Antibody Fv variants against a YjdM C-terminal domain-containing protein

The target was a bacterial YjdM C-terminal domain-containing protein.

Target sequence: MAVVDVNGVELQSGDNIVVIKDLKLKGSKNSVKQGTKAKIRLTKNENEVECKLDKLGTVVLKTEFIRKA

Starting Fv, numbered sequentially along each chain: VH: EVQLLESGGGLVQPGGSLRLSCAASGFTVSSYRMSWVRQAPGKGLEWVSSISDGSDSTYYADSVKGRFTISRDNSKNTLYLQMNSLRAEDTAVYYCARALSKSKLSQFDMGVWGQGTTVTVSS VL: QAVLTQPASLSASPGASASLTCTLRSGFSVGGYVIYWYQQKPGSPPQYLLRYLSDSNKQQGSGVPSRFSGSKDASANAGILLISGLQSEDEADYYCMIVDNQLAVFGGGTKLTVL

This is the structural model for those sequences.
Amino acid sequence: MAVVDVNGVELQSGDNIVVIKDLKLKGSKNSVKQGTKAKIRLTKNENEVECKLDKLGTVVLKTEFIRKA
Amino acid sequence: EVQLLESGGGLVQPGGSLRLSCAASGFTVSSYRMSWVRQAPGKGLEWVSSISDGSDSTYYADSVKGRFTISRDNSKNTLYLQMNSLRAEDTAVYYCARALSKSKLSQFDMGVWGQGTTVTVSS
Amino acid sequence: QAVLTQPASLSASPGASASLTCTLRSGFSVGGYVIYWYQQKPGSPPQYLLRYLSDSNKQQGSGVPSRFSGSKDASANAGILLISGLQSEDEADYYCMIVDNQLAVFGGGTKLTVL
Repeated sequence: MAVVDVNGVELQSGDNIVVIKDLKLKGSKNSVKQGTKAKIRLTKNENEVECKLDKLGTVVLKTEFIRKA
Repeated sequence: EVQLLESGGGLVQPGGSLRLSCAASGFTVSSYRMSWVRQAPGKGLEWVSSISDGSDSTYYADSVKGRFTISRDNSKNTLYLQMNSLRAEDTAVYYCARALSKSKLSQFDMGVWGQGTTVTVSS
Repeated sequence: QAVLTQPASLSASPGASASLTCTLRSGFSVGGYVIYWYQQKPGSPPQYLLRYLSDSNKQQGSGVPSRFSGSKDASANAGILLISGLQSEDEADYYCMIVDNQLAVFGGGTKLTVL
């Protein structure tokens, strides 16, 4: 199973990424702003990654909205 | 044997519409990222549109956004390009292309191509 | 917006090497993009050759001879297709491509003549 960013670049746990557009979090009024940087962990779902964000805790981001930094 | 066969090209006046079809055989069209790429006479390749595997995510070049719609009909194993408000600069051979494999690493490799169908937009 | 620039033509002798460049517009760093390469002969659709991100992350298309290889020149902000041991059948148009935010972008193509 391979996980890739919005440009087709392969991602691994521990990689740094940049969020490429404003994202609303499911079940919350909080959002993740374009330009937010995070270190990721791969999941079992090839279309998403996990990361910990300040004040938001652990969030799941779709790979179509992130770019490897 | 994996094959793609485009059809639906022809002569149309500016402002007109055409729908291109790409009949797939040897694979399930919904399992792969599919794309349309065009080539004007004597010119280079221009990506037009893509549709993601298994979802409704669609992507368009700025030159066609708002005028063209990519879609697929899984029951007919066929990819479509609806082209509206056609202009002279849309004159080209239109190719249907499939991703090289189901792997995310190869989803953007256009590994299987049809022979193309010709669209001519002329008064 | 990403733009790829290729020289319009290139000539090289049989048995020599050709280095086809694919320059990415300033503001975009070639090191962060996978560079895809396609060959097109007259009257035929394009054919996939290879992709290159780095020496440890590249892929050769099925049936593509090993004399075709990809690389990058970071100082020129360019992807490179190297064809060694040129043969007459290598005479074709060559296109580079990247993906930027799910959008594919082709270069203008290079016509390679083998003389």

All structures and effects on binding described here were computed, not measured.

Variant 1. Valine in place of heavy Leu105 (CDR-H3), together with isoleucine in place of light Leu53 (CDR-L2), had a neutral predicted effect. Heavy Leu105 had rested against target Ala2 and Glu10, and valine kept Ala2 but exchanged Glu10 for Val4. Light Ile53 sat against target Val9, which the leucine had only grazed, and light Val34 also closed on Val9. These similar aliphatic side chains apparently rearranged the contacts without improving them, and the starting design was kept.

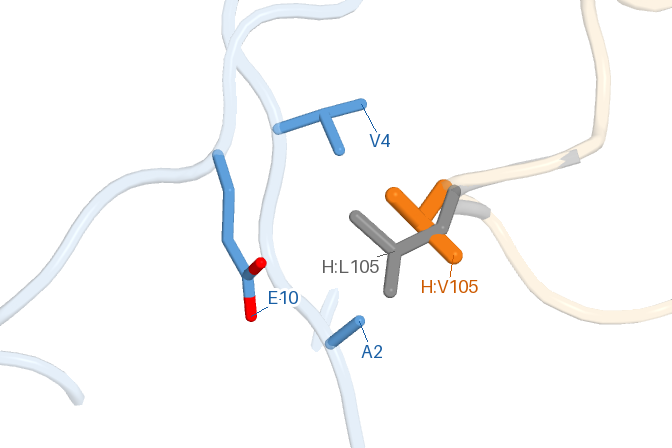
Valine (new, orange) in place of heavy Leu105 (old, gray), with target Ala2, Val4 and Glu10 in blue. Dashes in these pictures mark polar contacts in a single prediction; the text counts only contacts that most of the models share.

Variant 2. With serine in place of heavy Lys104 in CDR-H3, the predicted effect was negative. The lysine had lain against target Val4 and Glu46 and hydrogen-bonded to Asn47. The variant could not be placed reliably on the target, but serine probably lacked the reach for those contacts, and it offered no charge to complement the glutamate.

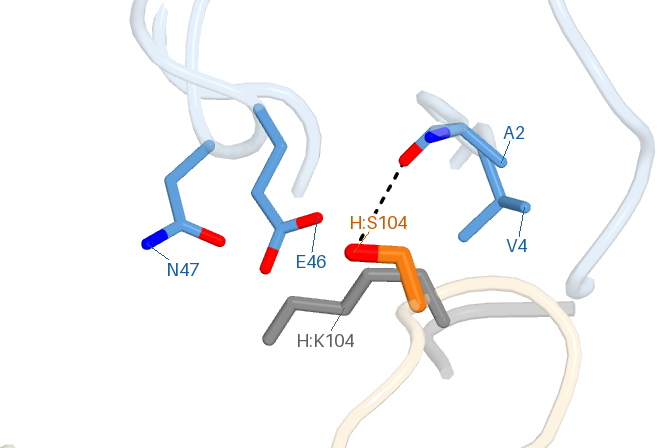
Serine in place of heavy Lys104, with target Ala2, Val4, Glu46 and Asn47.

Variant 3. Asparagine in place of heavy Phe108 (CDR-H3) was paired with aspartate in place of light Asn57 (CDR-L2). The predicted effect was strongly negative. The phenylalanine had covered target Gly8, while light Asn57 had just reached target Glu10. The new binding geometry was uncertain. Losing the ring, bringing a negative charge near the glutamate, or both could have been responsible.

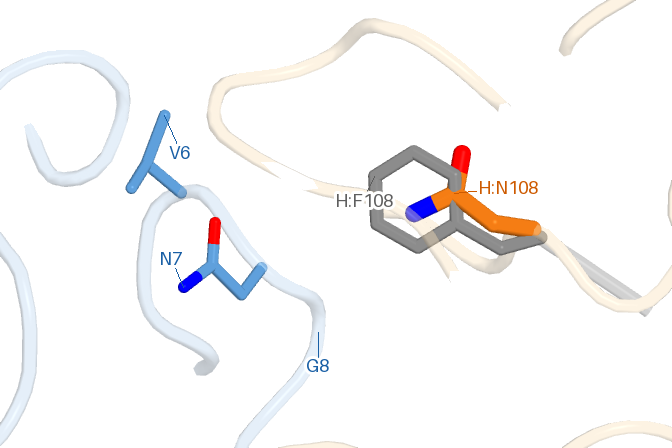
Asparagine in place of heavy Phe108, overlaid on the earlier pose, with target Val6, Asn7 and Gly8.

Variant 4. Asparagine in place of heavy Lys104 gave a strongly negative predicted effect. There was no dependable pose to show what became of the contacts with target Val4, Glu46 and Asn47. As with serine, a shorter, neutral side chain seemed a poor substitute for lysine, even one able to form hydrogen bonds.

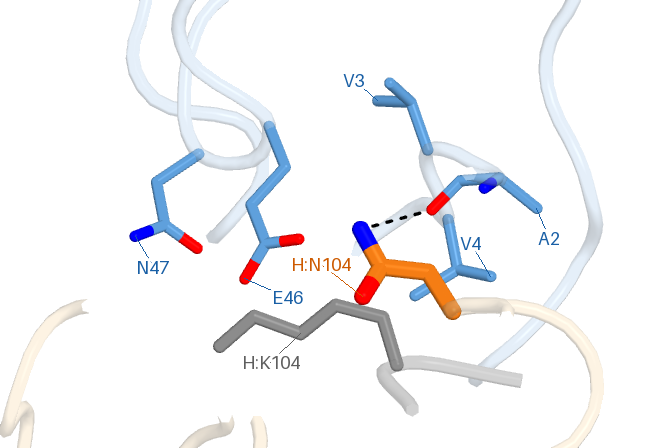
Asparagine in place of heavy Lys104, with target Ala2, Val3, Val4, Glu46 and Asn47.

Variant 5. For histidine in place of light Asp100 in CDR-L3, the predicted effect was strongly positive, and this became the best design so far. Both side chains made only marginal contact with target Asn7, so the contacts did not explain the gain. One possibility was that removing a negative charge suited a target surface bearing Glu10, Glu46 and Glu64.

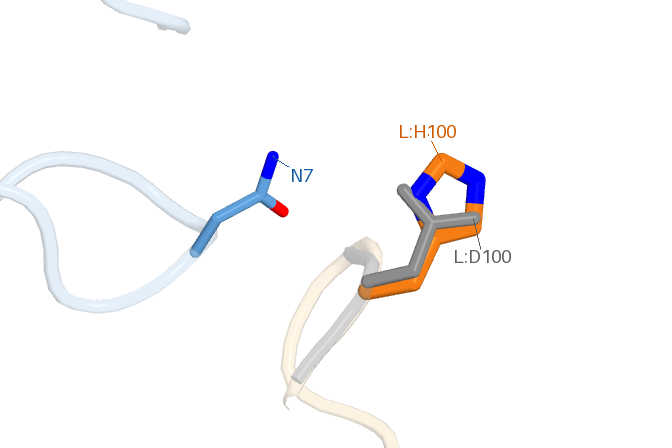
Histidine in place of light Asp100, with target Asn7.

Variant 6. On the design carrying light His100, glycine in place of heavy Leu105 and methionine in place of light Gln102 (CDR-L3) had a strongly negative predicted effect. Glycine gave up the leucine's packing against target Ala2 and Glu10, only brushing Ala2 and Val4, and heavy Lys104 lost its packing with Val4. Methionine kept the backbone-to-backbone hydrogen bond with target Val6 and added contact with Val6 and Glu64, while light Tyr33 settled against target Asn7. A looser CDR-H3 may have outweighed these additions, though neither change was tested alone.

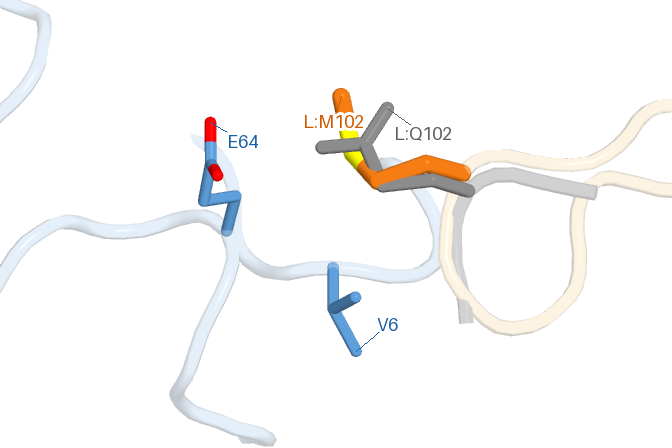
Methionine in place of light Gln102, with target Val6 and Glu64.

Variant 7. Isoleucine in place of heavy Leu105 was neutral in its predicted effect and was not carried forward. It met target Ala2 and Glu10 just as leucine had, suggesting that this position tolerated different branching in an aliphatic side chain.

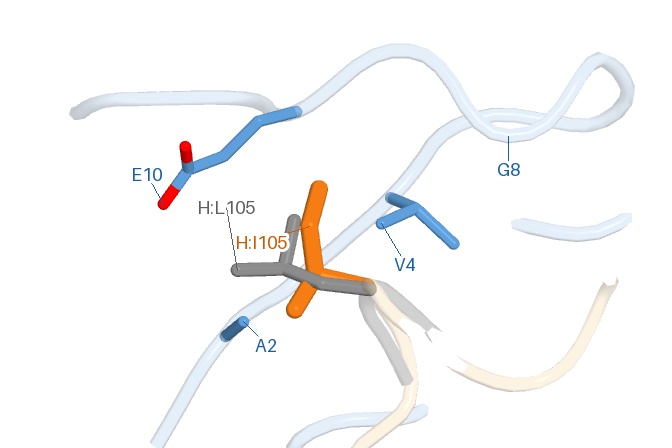
Isoleucine in place of heavy Leu105, with target Ala2, Val4, Gly8 and Glu10.

Variant 8. With tryptophan in place of light Asn101 in CDR-L3, the predicted effect was strongly negative. The backbone hydrogen bond to target Asn7 survived, and the indole added contacts with target Val6 and Ile20, so the contacts gave no clear reason for the decline. The large ring may have been difficult for this loop to accommodate.

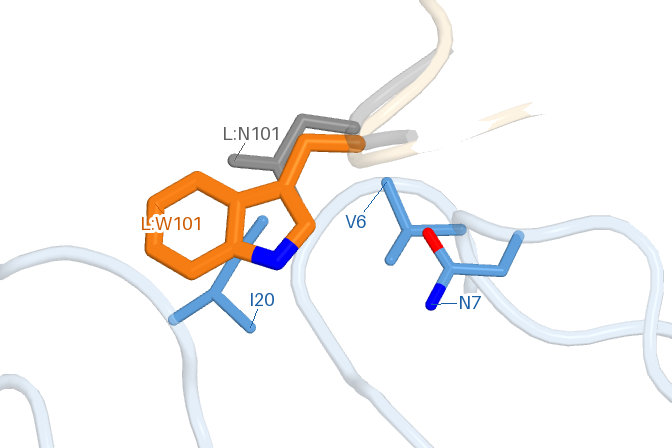
Tryptophan in place of light Asn101, with target Val6, Asn7 and Ile20.

Variant 9. Isoleucine in place of heavy Lys104 came with methionine in place of light Tyr33 (CDR-L1), and their joint predicted effect was strongly negative. In the best design so far, the lysine lay along target Val4 and Glu46, and the tyrosine only skimmed target Asn7. The variant's contacts could not be assigned with confidence. The result fitted the earlier losses on replacing the lysine, although removing the tyrosine may also have contributed.

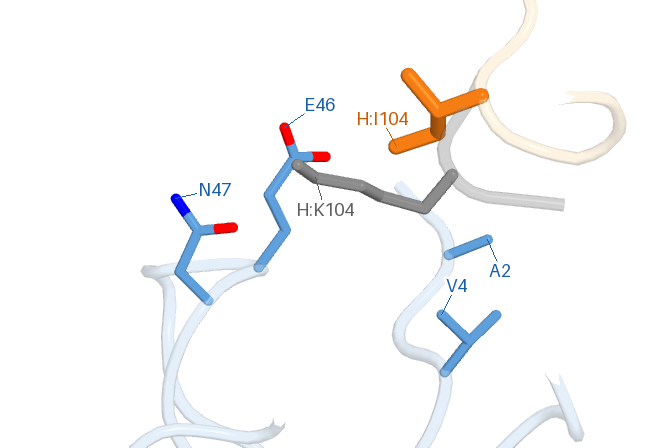
Isoleucine in place of heavy Lys104, overlaid on the earlier pose, with target Ala2, Val4, Glu46 and Asn47.

Variant 10. Tryptophan in place of heavy Leu105, combined with tyrosine in place of light Asn101, produced a strongly negative predicted effect. Tryptophan traded target Ala2 and Glu10 for Val4, possibly crowding heavy Lys104, which lost its own packing there. Light Tyr101 kept the backbone hydrogen bond to target Asn7 and reached Val6 and Ile20, as the ring in variant 8 had. Light Val34 also gained contact with target Val9, and light Asn57 a hydrogen bond to target Glu10. Either bulky change could have outweighed these gains.

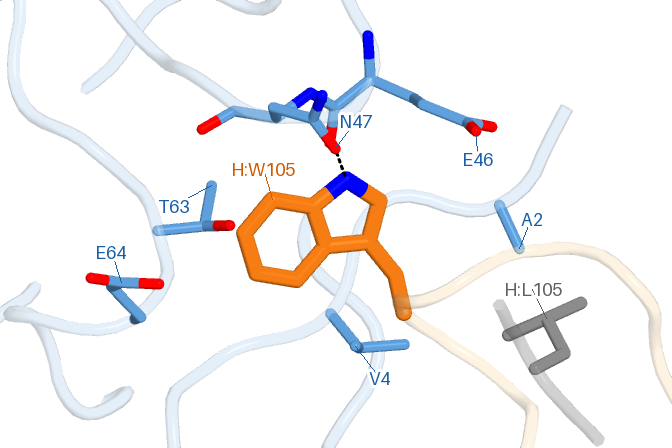
Tryptophan in place of heavy Leu105, with the old binder overlaid on the new pose, beside target Ala2, Val4, Glu46, Asn47, Thr63 and Glu64.

Variant 11. Asparagine in place of light Val34 in CDR-L1 had a positive predicted effect and joined light His100 in the best design so far. Valine had made only glancing contact with target Gly8 and Val9, whereas asparagine hydrogen-bonded to the Gly8 backbone. Light Asn57 also gained a hydrogen bond to target Glu10. The amide probably supplied a polar partner for main chain left accessible by the glycine.

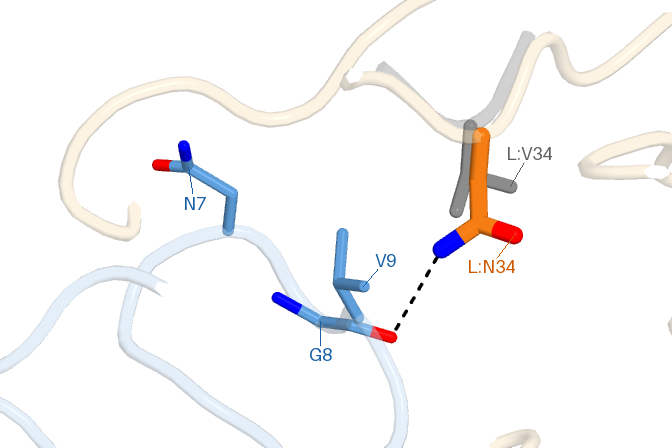
Asparagine in place of light Val34, with target Asn7, Gly8 and Val9.

Variant 12. For tryptophan in place of light Gly32 in CDR-L1, the predicted effect was strongly negative. Glycine had sat at the fringe of target Val9. Tryptophan made only faint contact with target Val9 and Arg67, and the binder shifted on the target. The loop may have depended on glycine's small size or backbone freedom.

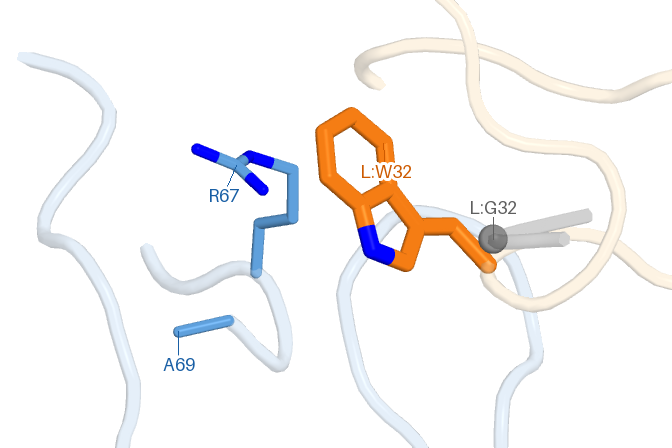
Tryptophan in place of light Gly32, with target Arg67 and Ala69.

Variant 13. Leucine in place of heavy Phe108 gave a negative predicted effect. Where the ring had lain against target Gly8, leucine scarcely reached Asn7 and Gly8. Light Val99 also lost its packing against target Asn7, although heavy Lys104 picked up target Ala2. A broad, flat ring probably covered the glycine better than a branched side chain could.

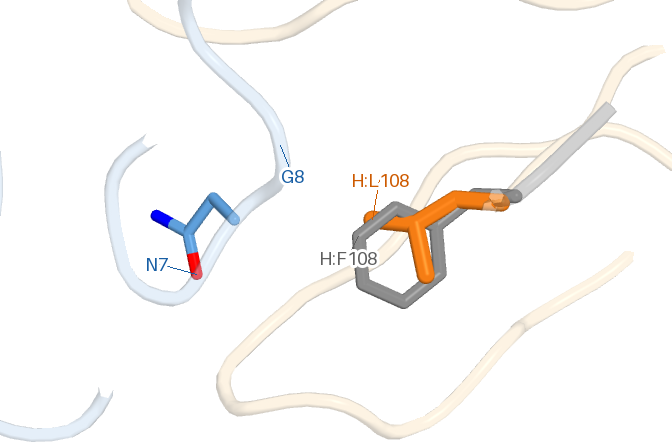
Leucine in place of heavy Phe108, with target Asn7 and Gly8.

Variant 14. With isoleucine in place of light Asn34, the predicted effect was negative. The hydrogen bond to the target Gly8 backbone gave way to nonpolar contact with Val9. Light Asn57 lost its bond to target Glu10, while heavy Lys104 gained contact with target Ala2. Both valine and isoleucine had now fared worse than asparagine, suggesting that hydrogen bonding mattered more here than hydrophobic packing.

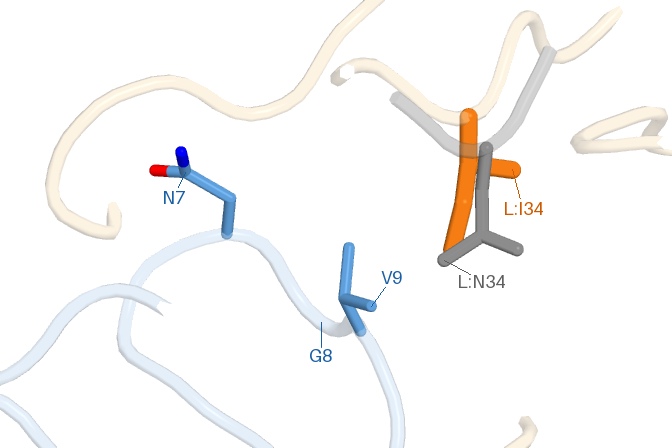
Isoleucine in place of light Asn34, with target Asn7, Gly8 and Val9.

Variant 15. Tyrosine in place of light Leu53 and serine in place of light Asn57 together had a positive predicted effect, and both were kept. Tyrosine rested against target Val9, which leucine had hardly reached. Serine gave up the hydrogen bond to target Glu10 and retained only slight contact. Better coverage of the valine may have more than offset that loss, but neither change was tested separately.

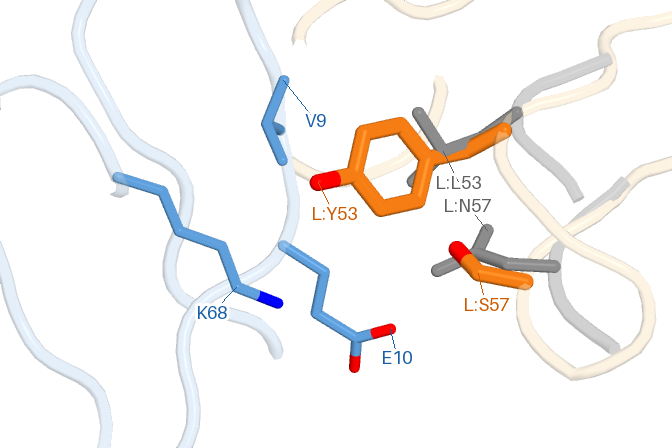
Tyrosine in place of light Leu53 and serine in place of light Asn57, with target Val9, Glu10 and Lys68.

Variant 15 was the best design overall, carrying light Asn34, Tyr53, Ser57 and His100 with an unchanged heavy chain. Relative to the start, the predicted effect was strongly positive, and the interface was modelled with confidence.

Final sequence: VH: EVQLLESGGGLVQPGGSLRLSCAASGFTVSSYRMSWVRQAPGKGLEWVSSISDGSDSTYYADSVKGRFTISRDNSKNTLYLQMNSLRAEDTAVYYCARALSKSKLSQFDMGVWGQGTTVTVSS VL: QAVLTQPASLSASPGASASLTCTLRSGFSVGGYNIYWYQQKPGSPPQYLLRYYSDSSKQQGSGVPSRFSGSKDASANAGILLISGLQSEDEADYYCMIVHNQLAVFGGGTKLTVL

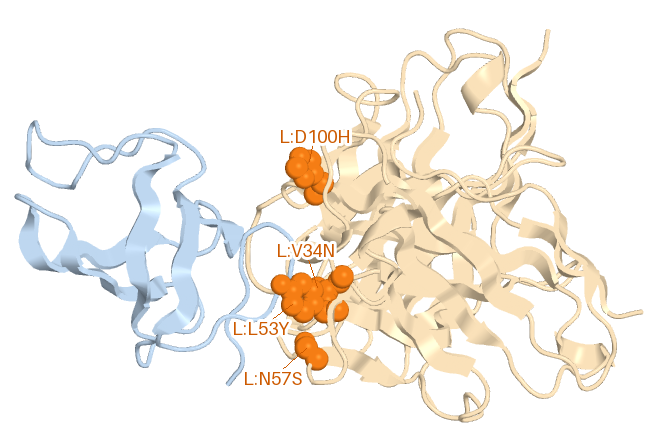
The final complex, with the target pale blue, the binder pale orange and the side chains that differ from the start as orange spheres.

The predictions favored a binder that fitted around the target loop from Val6 to Glu10. On the heavy chain, they preferred long, positively charged Lys104 beside target Val4 and Glu46, and aromatic Phe108 over target Gly8. Heavy position 105 accepted leucine or isoleucine near target Glu10, and valine as part of a paired change.

On the light chain, they favored Asn34 as a hydrogen-bond partner for the target Gly8 backbone, histidine over aspartate at position 100, and the pair of Tyr53 and Ser57 beside target Val9 and Glu10. Light Tyr33 and Val99 lay against target Asn7, while the backbones of light Asn101 and Gln102 bonded to target Asn7 and Val6, respectively.

The predictions argued against shorter, uncharged residues at heavy 104, loss of the ring at heavy 108, aliphatic residues at light 34, and bulky aromatics at light 32 or 101. Glycine and tryptophan at heavy 105 also looked unfavorable, though each was seen only alongside another change. Added hydrophobic contact alone was a poor guide to predicted binding.